User: The target is a CASTOR ACT domain-containing protein from an unclassified Erythrobacter.

Target sequence: MLTGLDPEMSSRAWCFHVLDEDGLIPQTAFAVIREAEGTCAILPAEVAPSSAPRFAKITLRVQSDLGGVGLTSAVSNTLAMSGIACNVIAALNHDHLLVPWDHRERAFKLLEKLSLDARR

Starting minibinder sequence: GKVLGRFRSFGYLGFQLASEEDAKKFAEENPDKYGEPDRIVTIPDDPPRAFPIFKEEDVKELQ

Predicted complex (target, then binder):
Amino acid sequence: MLTGLDPEMSSRAWCFHVLDEDGLIPQTAFAVIREAEGTCAILPAEVAPSSAPRFAKITLRVQSDLGGVGLTSAVSNTLAMSGIACNVIAALNHDHLLVPWDHRERAFKLLEKLSLDARR
Amino acid sequence: GKVLGRFRSFGYLGFQLASEEDAKKFAEENPDKYGEPDRIVTIPDDPPRAFPIFKEEDVKELQ
């Protein structure tokens, strides 16, 4: 499970938005989640004001295992031990992590180390 | 041009159009509805997209 996480970082920054009831979902949305408060969409950061919190997206290229245990816990714990917030979006093929933009390089290195240590 | 998306947050109303030319035309054709755009953002995707962004305070339908 942890062997071969194969993290890949998107070069783009992302922001979380709430779409209004009349909003068309932009074709550039990475993810859309309907919540009771409205529809959340993750959009490229360029469309948000500069003050909006920005996130890096790290995709774990290992195939997602919806019935597996331990991967999300290990990943989020590793980042948490270094003070890095981890927003996980679990999808059919991959898990995707949204981490604060300013911590993206540290987050990526920690995930590579986690993957390498598990290969032993 | 055809509006490909619409979103609202952070005090702004944004639209997604197919090109920067379409975004500029959209803004020029709707001054009574949305006022002057705060900015037009272009993202070099494939195909590229452009986003006229308006302050909510200037948008008539949101008043």
């Amino acid at each position: 499970m942890l062997t071969g996480l194969d993290p890949e970082m998107s070069s783009r920054a992302w922001c979380f938005h709430v779409l209004d009831e009349d909003g068309l979902i932009p074709q550039t949305a990475f993810a859309v989640i309907r919540e009771a408060e409205g529809t959340c969409a993750i959009l490229p950061a360029e469309v948000a004001p500069s003050s909006a919190p920005r996130f890096a997206k790290i995709t774990l290229r290992v195939q997602s295992d919806l019935g597996g245990v331990g991967l999300t816990s290990a990943v989020s714990n590793t980042l948490a031990m270094s003070g890095i917030a981890c927003n996980v979006i679990a999808a059919l093929n991959h898990d995707h992590l949204l981490v604060p933009w300013d911590h993206r390089e540290r987050a990526f290195k920690l995930l590579e180390k986690l993957s390498l240590d598990a290969r032993r | 041009g055809k509006v490909l998306g619409r979103f609202r947050s952070f005090g702004y109303l944004g639209f997604q159009l197919a090109s920067e030319e379409d975004a500029k035309k959209f803004a020029e054709e709707n001054p009574d509805k949305y006022g002057e755009p705060d900015r037009i953002v272009t993202i070099p995707d494939d195909p590229p997209r452009a986003f006229p962004i308006f302050k909510e305070e200037d948008v008539k339908e949101l008043q």

All structures and binding effects here are computed predictions, not measurements.

The first design is G5V, in the binder's first strand, where the glycine only grazes target L24, I25 and P26. By your best estimate, does it strengthen, weaken or preserve binding?

Expert: Weakens, by this estimate. The variant cannot be placed reliably on the target. A branched side chain may not fit where the strand passes so close.

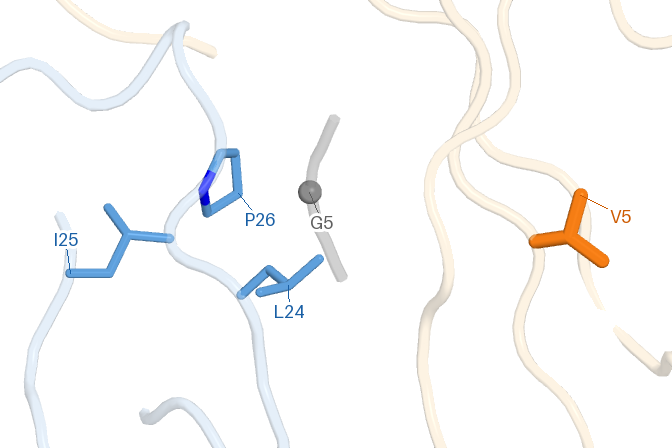
G5V laid onto the earlier pose near target L24, I25 and P26, with the old residue gray, the new one orange and the target blue. These views use one predicted model apiece and draw its polar contacts as dashes; a bond that most other predictions lack is treated as absent in the text.

User: In the same strand, binder L4 rests against target Q27. Is the L4P variant going to bind worse?

Expert: Yes, it is predicted to bind worse, with no dependable placement. Proline lacks a backbone NH and restricts the chain, so it probably distorts the strand.

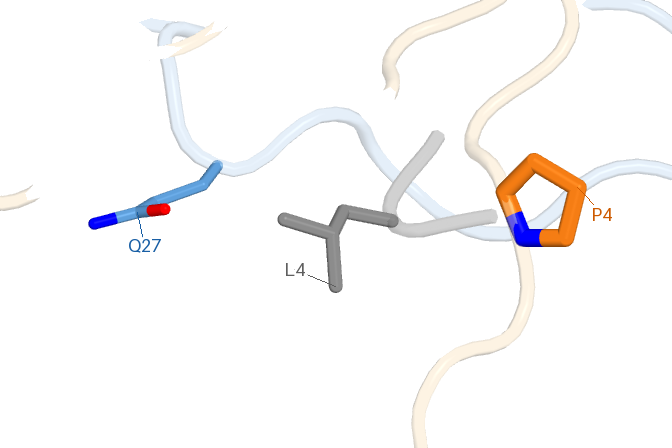
L4P beside target Q27.

User: Binder Q16, in the second strand, hydrogen-bonds to the backbone of target Q27. My colleague thinks Q16E binds more poorly than the parent sequence, the best so far. Is that true?

Expert: No, it is predicted to bind far more strongly and becomes the parent sequence. E16 keeps that bond, adds hydrogen bonds to the backbone and side chain of target T28, and nestles against P26 and Q27. A carboxylate accepts hydrogen bonds through both oxygens, which likely suits this cluster of donors.

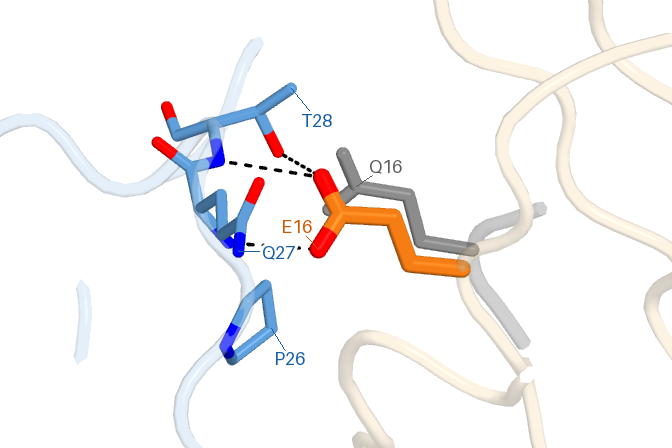
Q16E with target P26, Q27 and T28.

User: Next come S9N, F10L and P44K together. Binder S9 hydrogen-bonds to target H17, and the loop residue F10 contacts H17, A48, P49 and A52. The binder's P44 has no lasting contact. Do you estimate stronger, weaker or unchanged binding?

Expert: Stronger, by this estimate, and all three edits enter the parent sequence. N9 hydrogen-bonds to the backbone of target F16 and lies against H17 and P49. L10 touches only A52, and K44 makes no stable contact. Asparagine's longer reach may help, but this design cannot apportion the credit.

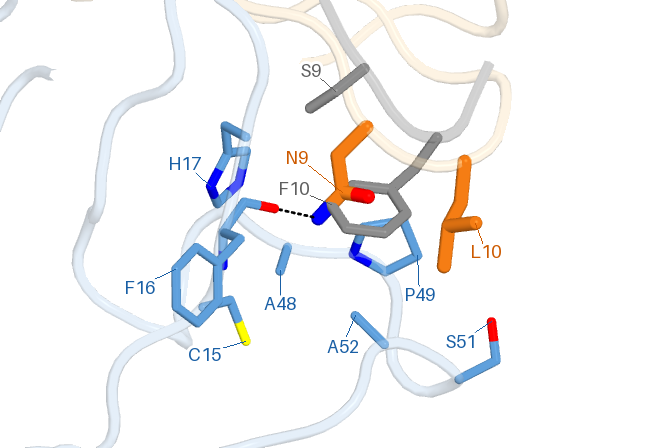
S9N and F10L near target F16, H17, P49 and A52.

User: Binder N9 now bonds to the target's F16 backbone at the end of the first strand. Will N9P bind worse?

Expert: Yes, worse in the prediction. P9 still meets target H17 and P49, but has no polar group to make the F16 bond, a plausible cause of the decline.

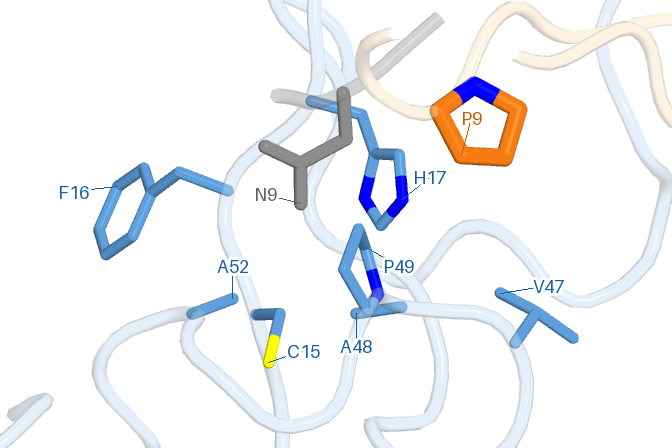
N9P near target F16, H17 and P49.

User: Consider N9S, E16Q and I43L. Binder N9 bonds to target F16, E16 bonds to Q27 and T28, and the binder's I43 leans on the target's P44. Is my colleague right to expect poorer binding?

Expert: Yes, the predicted binding is far poorer. S9 keeps only its contact with target H17, and Q16 loses T28, while the binder's L43 adds E46. The missing hydrogen bonds probably outweigh that addition, though the edits are not separated here.

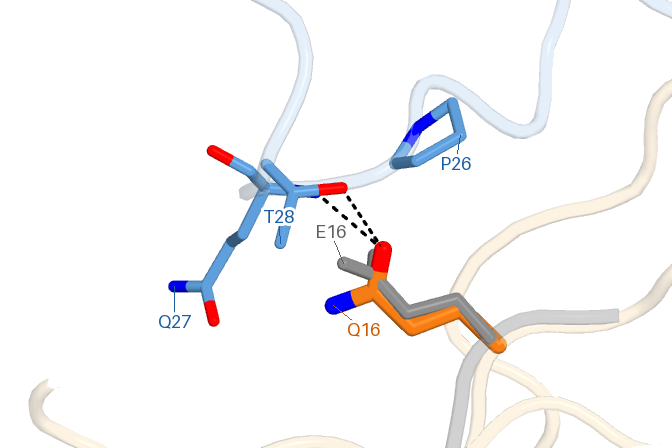
E16Q with target P26, Q27 and T28.

User: Binder D58 sits in a loop without any persistent target contact. What is your estimate for D58N?

Expert: It preserves binding, by this estimate, and the parent sequence stays. N58 also stays clear of the target, so this charge seems to matter little.

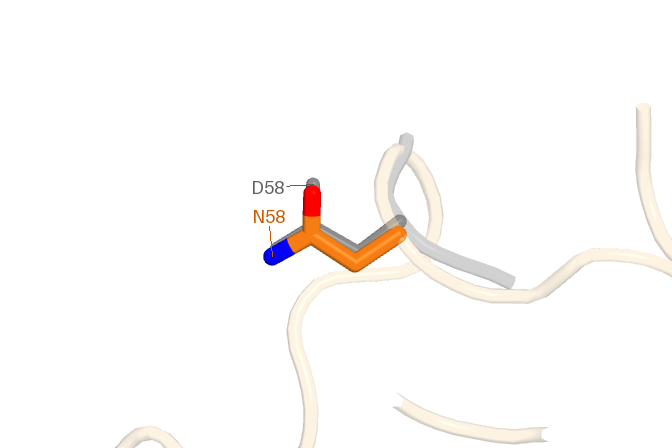
D58N, with no target residue near enough to show.

User: Binder F7 lies against target H17, L43 and V47, R8 pairs its backbone with V18, and F51, in the fourth strand, covers T28 and V47. Will F7L, R8Y and F51W together bind worse?

Expert: Yes, far worse according to the prediction, which finds no convincing bound arrangement. Shrinking one aromatic residue and enlarging another may spoil the fit around target V47, but R8Y could also be responsible.

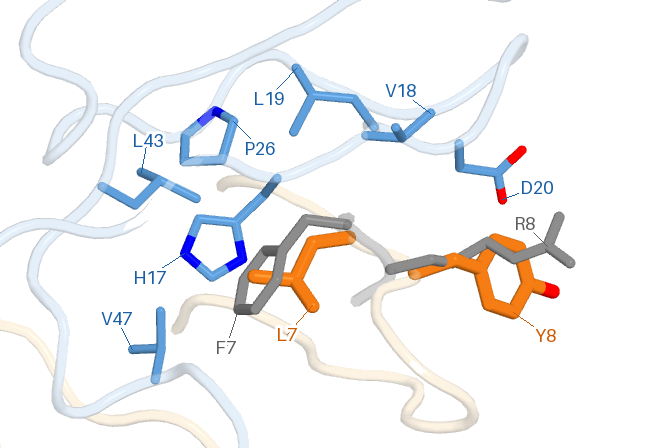
F7L and R8Y near target H17, V18, D20, L43 and V47.

User: Another design combines N9H, L10N and D58N. Binder N9 bonds to target F16, L10 touches A52, and D58 is away from the interface. My colleague suspects poorer binding. Do you agree?

Expert: No, predicted binding is comparable, and the parent sequence is kept. H9 retains the F16 bond and contacts target H17, P49 and A52, while N10 and N58 make no lasting contact. Histidine may compensate for the lost leucine by reaching A52 itself.

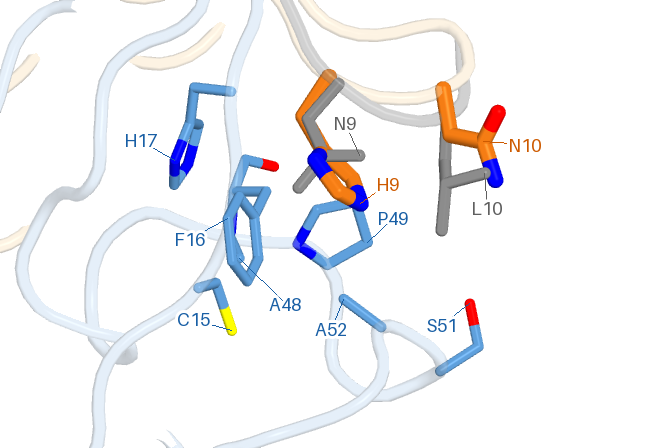
N9H and L10N near target F16, H17, P49 and A52.

User: Binder E57 is a loop residue with no regular target contact. Would you estimate that E57S strengthens, weakens or preserves binding?

Expert: Strengthens, by this estimate, so it joins the parent sequence. S57 does not engage the target either. Elsewhere, binder L4 meets target Q27, F7 meets P26, and R6 switches its backbone pairing from D20 to L24. Similar shifts occur in designs that do not improve, so the contacts leave this gain unexplained.

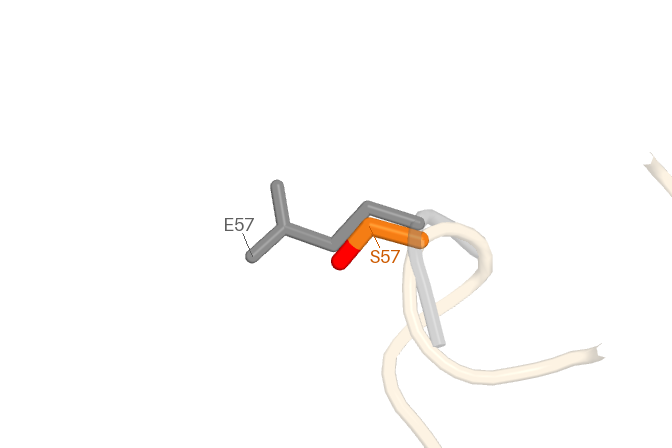
E57S, with no target residue close enough to draw.

User: Binder N9 bonds to target F16 and L10 touches A52, while R39, in the third strand, bonds to the backbone of E46 and A48. Is a design with N9F, L10R and R39F going to bind worse?

Expert: Yes, it is expected to bind far worse, and its position on the target is uncertain. Phenylalanine side chains cannot replace the hydrogen bonds of N9 or R39, and L10R introduces bulk and charge. Any of these could contribute.

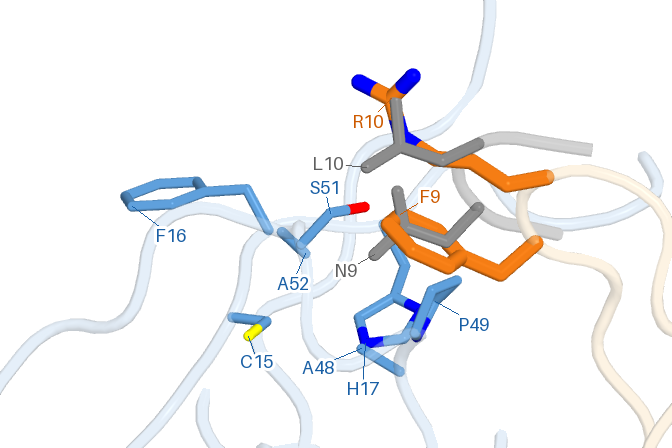
N9F and L10R near target F16, H17, P49 and A52.

User: Binder E16 hydrogen-bonds to target Q27 and T28. My colleague believes E16Q alone binds more poorly than the parent sequence. What is your opinion?

Expert: Your colleague is right as far as the prediction goes, and the drop is large. Q16 keeps target P26 and the Q27 backbone bond but loses T28. The two side chains are nearly the same size, which points to the carboxylate's charge and hydrogen bonding as the useful features.

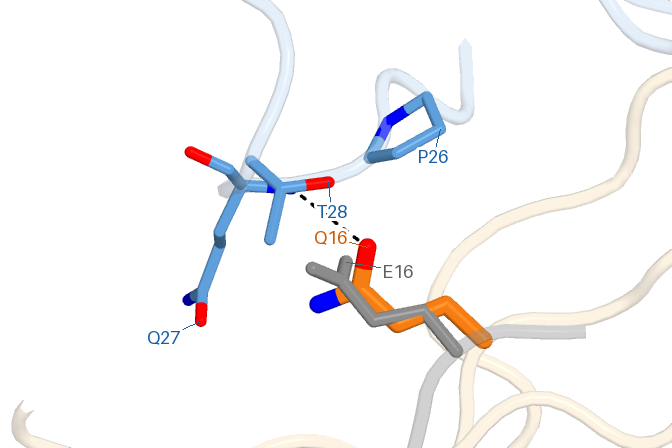
E16Q beside target P26, Q27 and T28.

User: Binder L10 sits against target A52. How do you estimate L10V affects binding?

Expert: It weakens it greatly, by this estimate. V10 loses A52 and only brushes target P49. Valine is shorter and branches next to the backbone, so it probably cannot reach as leucine does.

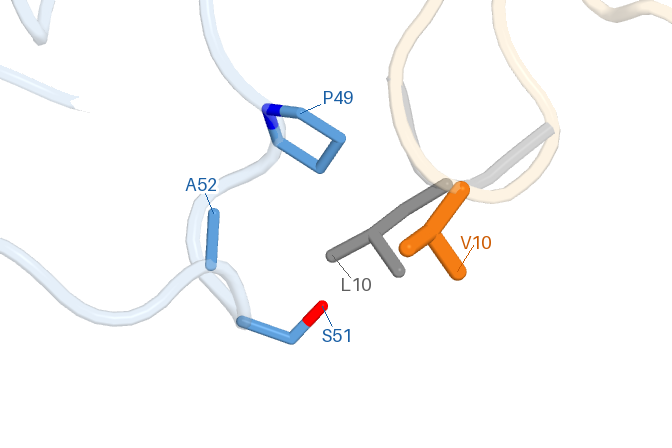
L10V near target P49, S51 and A52.

User: Binder R6 forms a salt bridge with target D20 and pairs its backbone with L24. F51 contacts T28 and V47, and I53 skims V47. Will R6F, F51W and I53S together bind worse?

Expert: Yes, far worse in the model, with no trustworthy binding position. R6F removes a charged partner for target D20, and the other edits may disturb the binder's fourth strand. F51W appears in another design that fares badly, but never alone, so its role is unresolved.

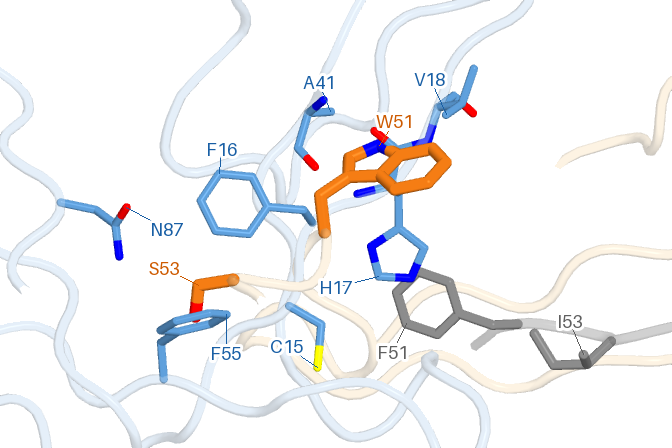
F51W and I53S laid onto the earlier pose, with target residues including F16, H17 and V18.

User: Take N9S, L10E and V41I. Binder N9 bonds to target F16, L10 meets A52, and V41 rests on E46. Is binding poorer, as my colleague thinks?

Expert: Yes, it is predicted to be much poorer. S9 touches target P49 without the F16 bond, E10 only grazes P49 and S51, and the binder's I41 keeps E46. Losing both F16 and A52 is a likely cause, although no edit is isolated.

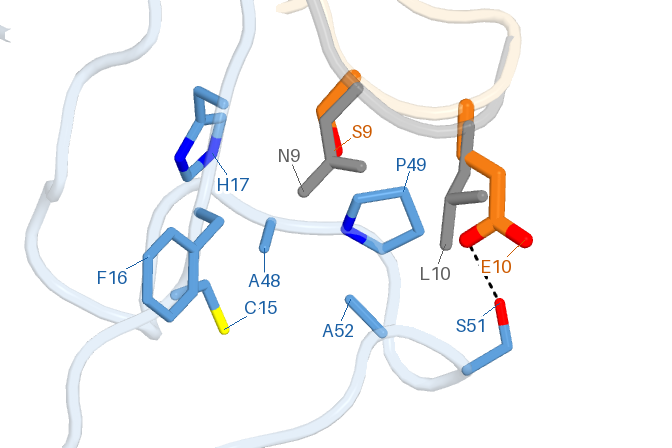
N9S and L10E near target F16, P49, S51 and A52.

User: L10F restores the starting residue where the binder's leucine contacts target A52. Stronger, weaker or the same, by your estimate?

Expert: Much weaker, by this estimate, even though F10 touches target P49 and P53 as well as A52. The contacts do not explain the drop, though the rigid ring may fit less comfortably. This suggests that F10L contributes to the earlier gain alongside S9N and P44K.

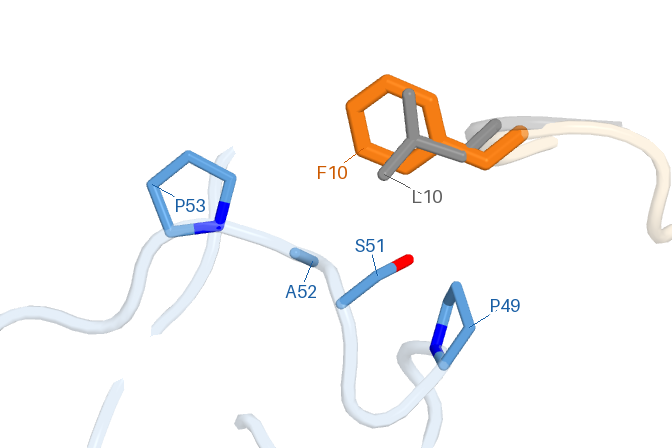
L10F with target P49, S51, A52 and P53.

User: What about L10P, again replacing the binder leucine that meets target A52? Will it bind worse?

Expert: Yes, the prediction is far worse. P10 makes only a glancing contact with target P49, and neighboring binder N9 trades its F16 backbone bond for a bond to H17. Proline probably reshapes the loop and shifts that neighbor.

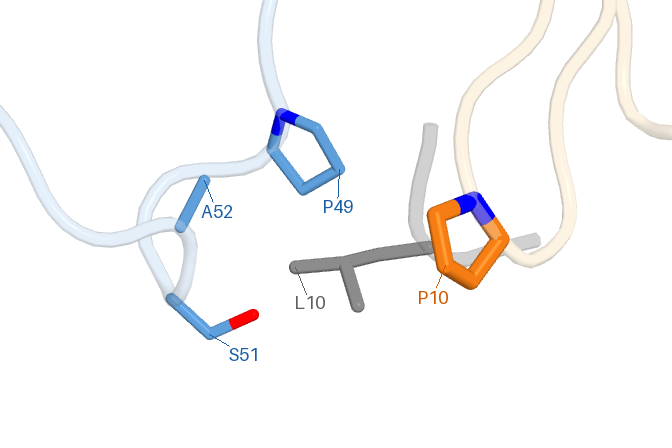
L10P near target P49, S51 and A52.

User: Which design is best overall, and what does this target want from a binder?

Expert: The best carries S9N, F10L, Q16E, P44K and E57S. It has a confidently modelled interface and is predicted to bind far better than the start.

Final sequence: GKVLGRFRNLGYLGFELASEEDAKKFAEENPDKYGEPDRIVTIKDDPPRAFPIFKESDVKELQ

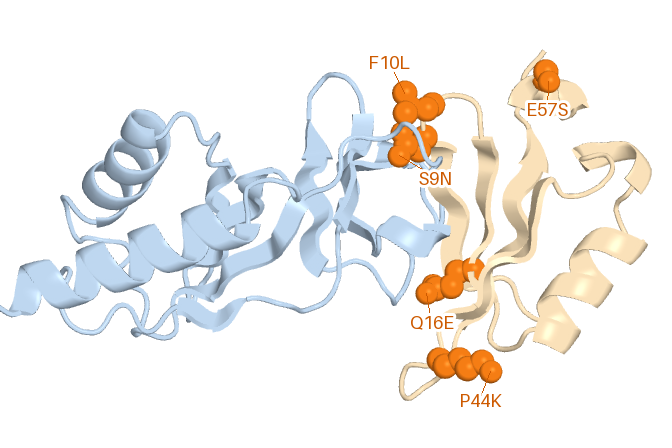
The final complex, with the target pale blue, the binder pale orange and the changed side chains as orange spheres.

The predictions most clearly favor glutamate at binder position 16, accepting hydrogen bonds from target Q27 and T28. At position 9 they favor a side chain that bonds to the target's F16 backbone, as asparagine and histidine do. Position 10 does best with leucine against target A52, though asparagine is tolerated in the design where H9 takes over that contact. Serine at 57 is favored for unclear reasons.

In the modelled interface, binder R6 and R8 pair with the target's backbone and form salt bridges with D20, while the aromatic F7 and F51 flank target V47. Binder R39 bonds to the backbone of target E46 and A48, D45 pairs with target R12, and R49 bonds to Q27. These residues seem worth keeping, although none is edited alone.

The predictions argue against valine in place of binder G5, proline at 4, 9 or 10, valine or phenylalanine at 10, glutamine at 16, and changing several aromatic or charged interface residues at once.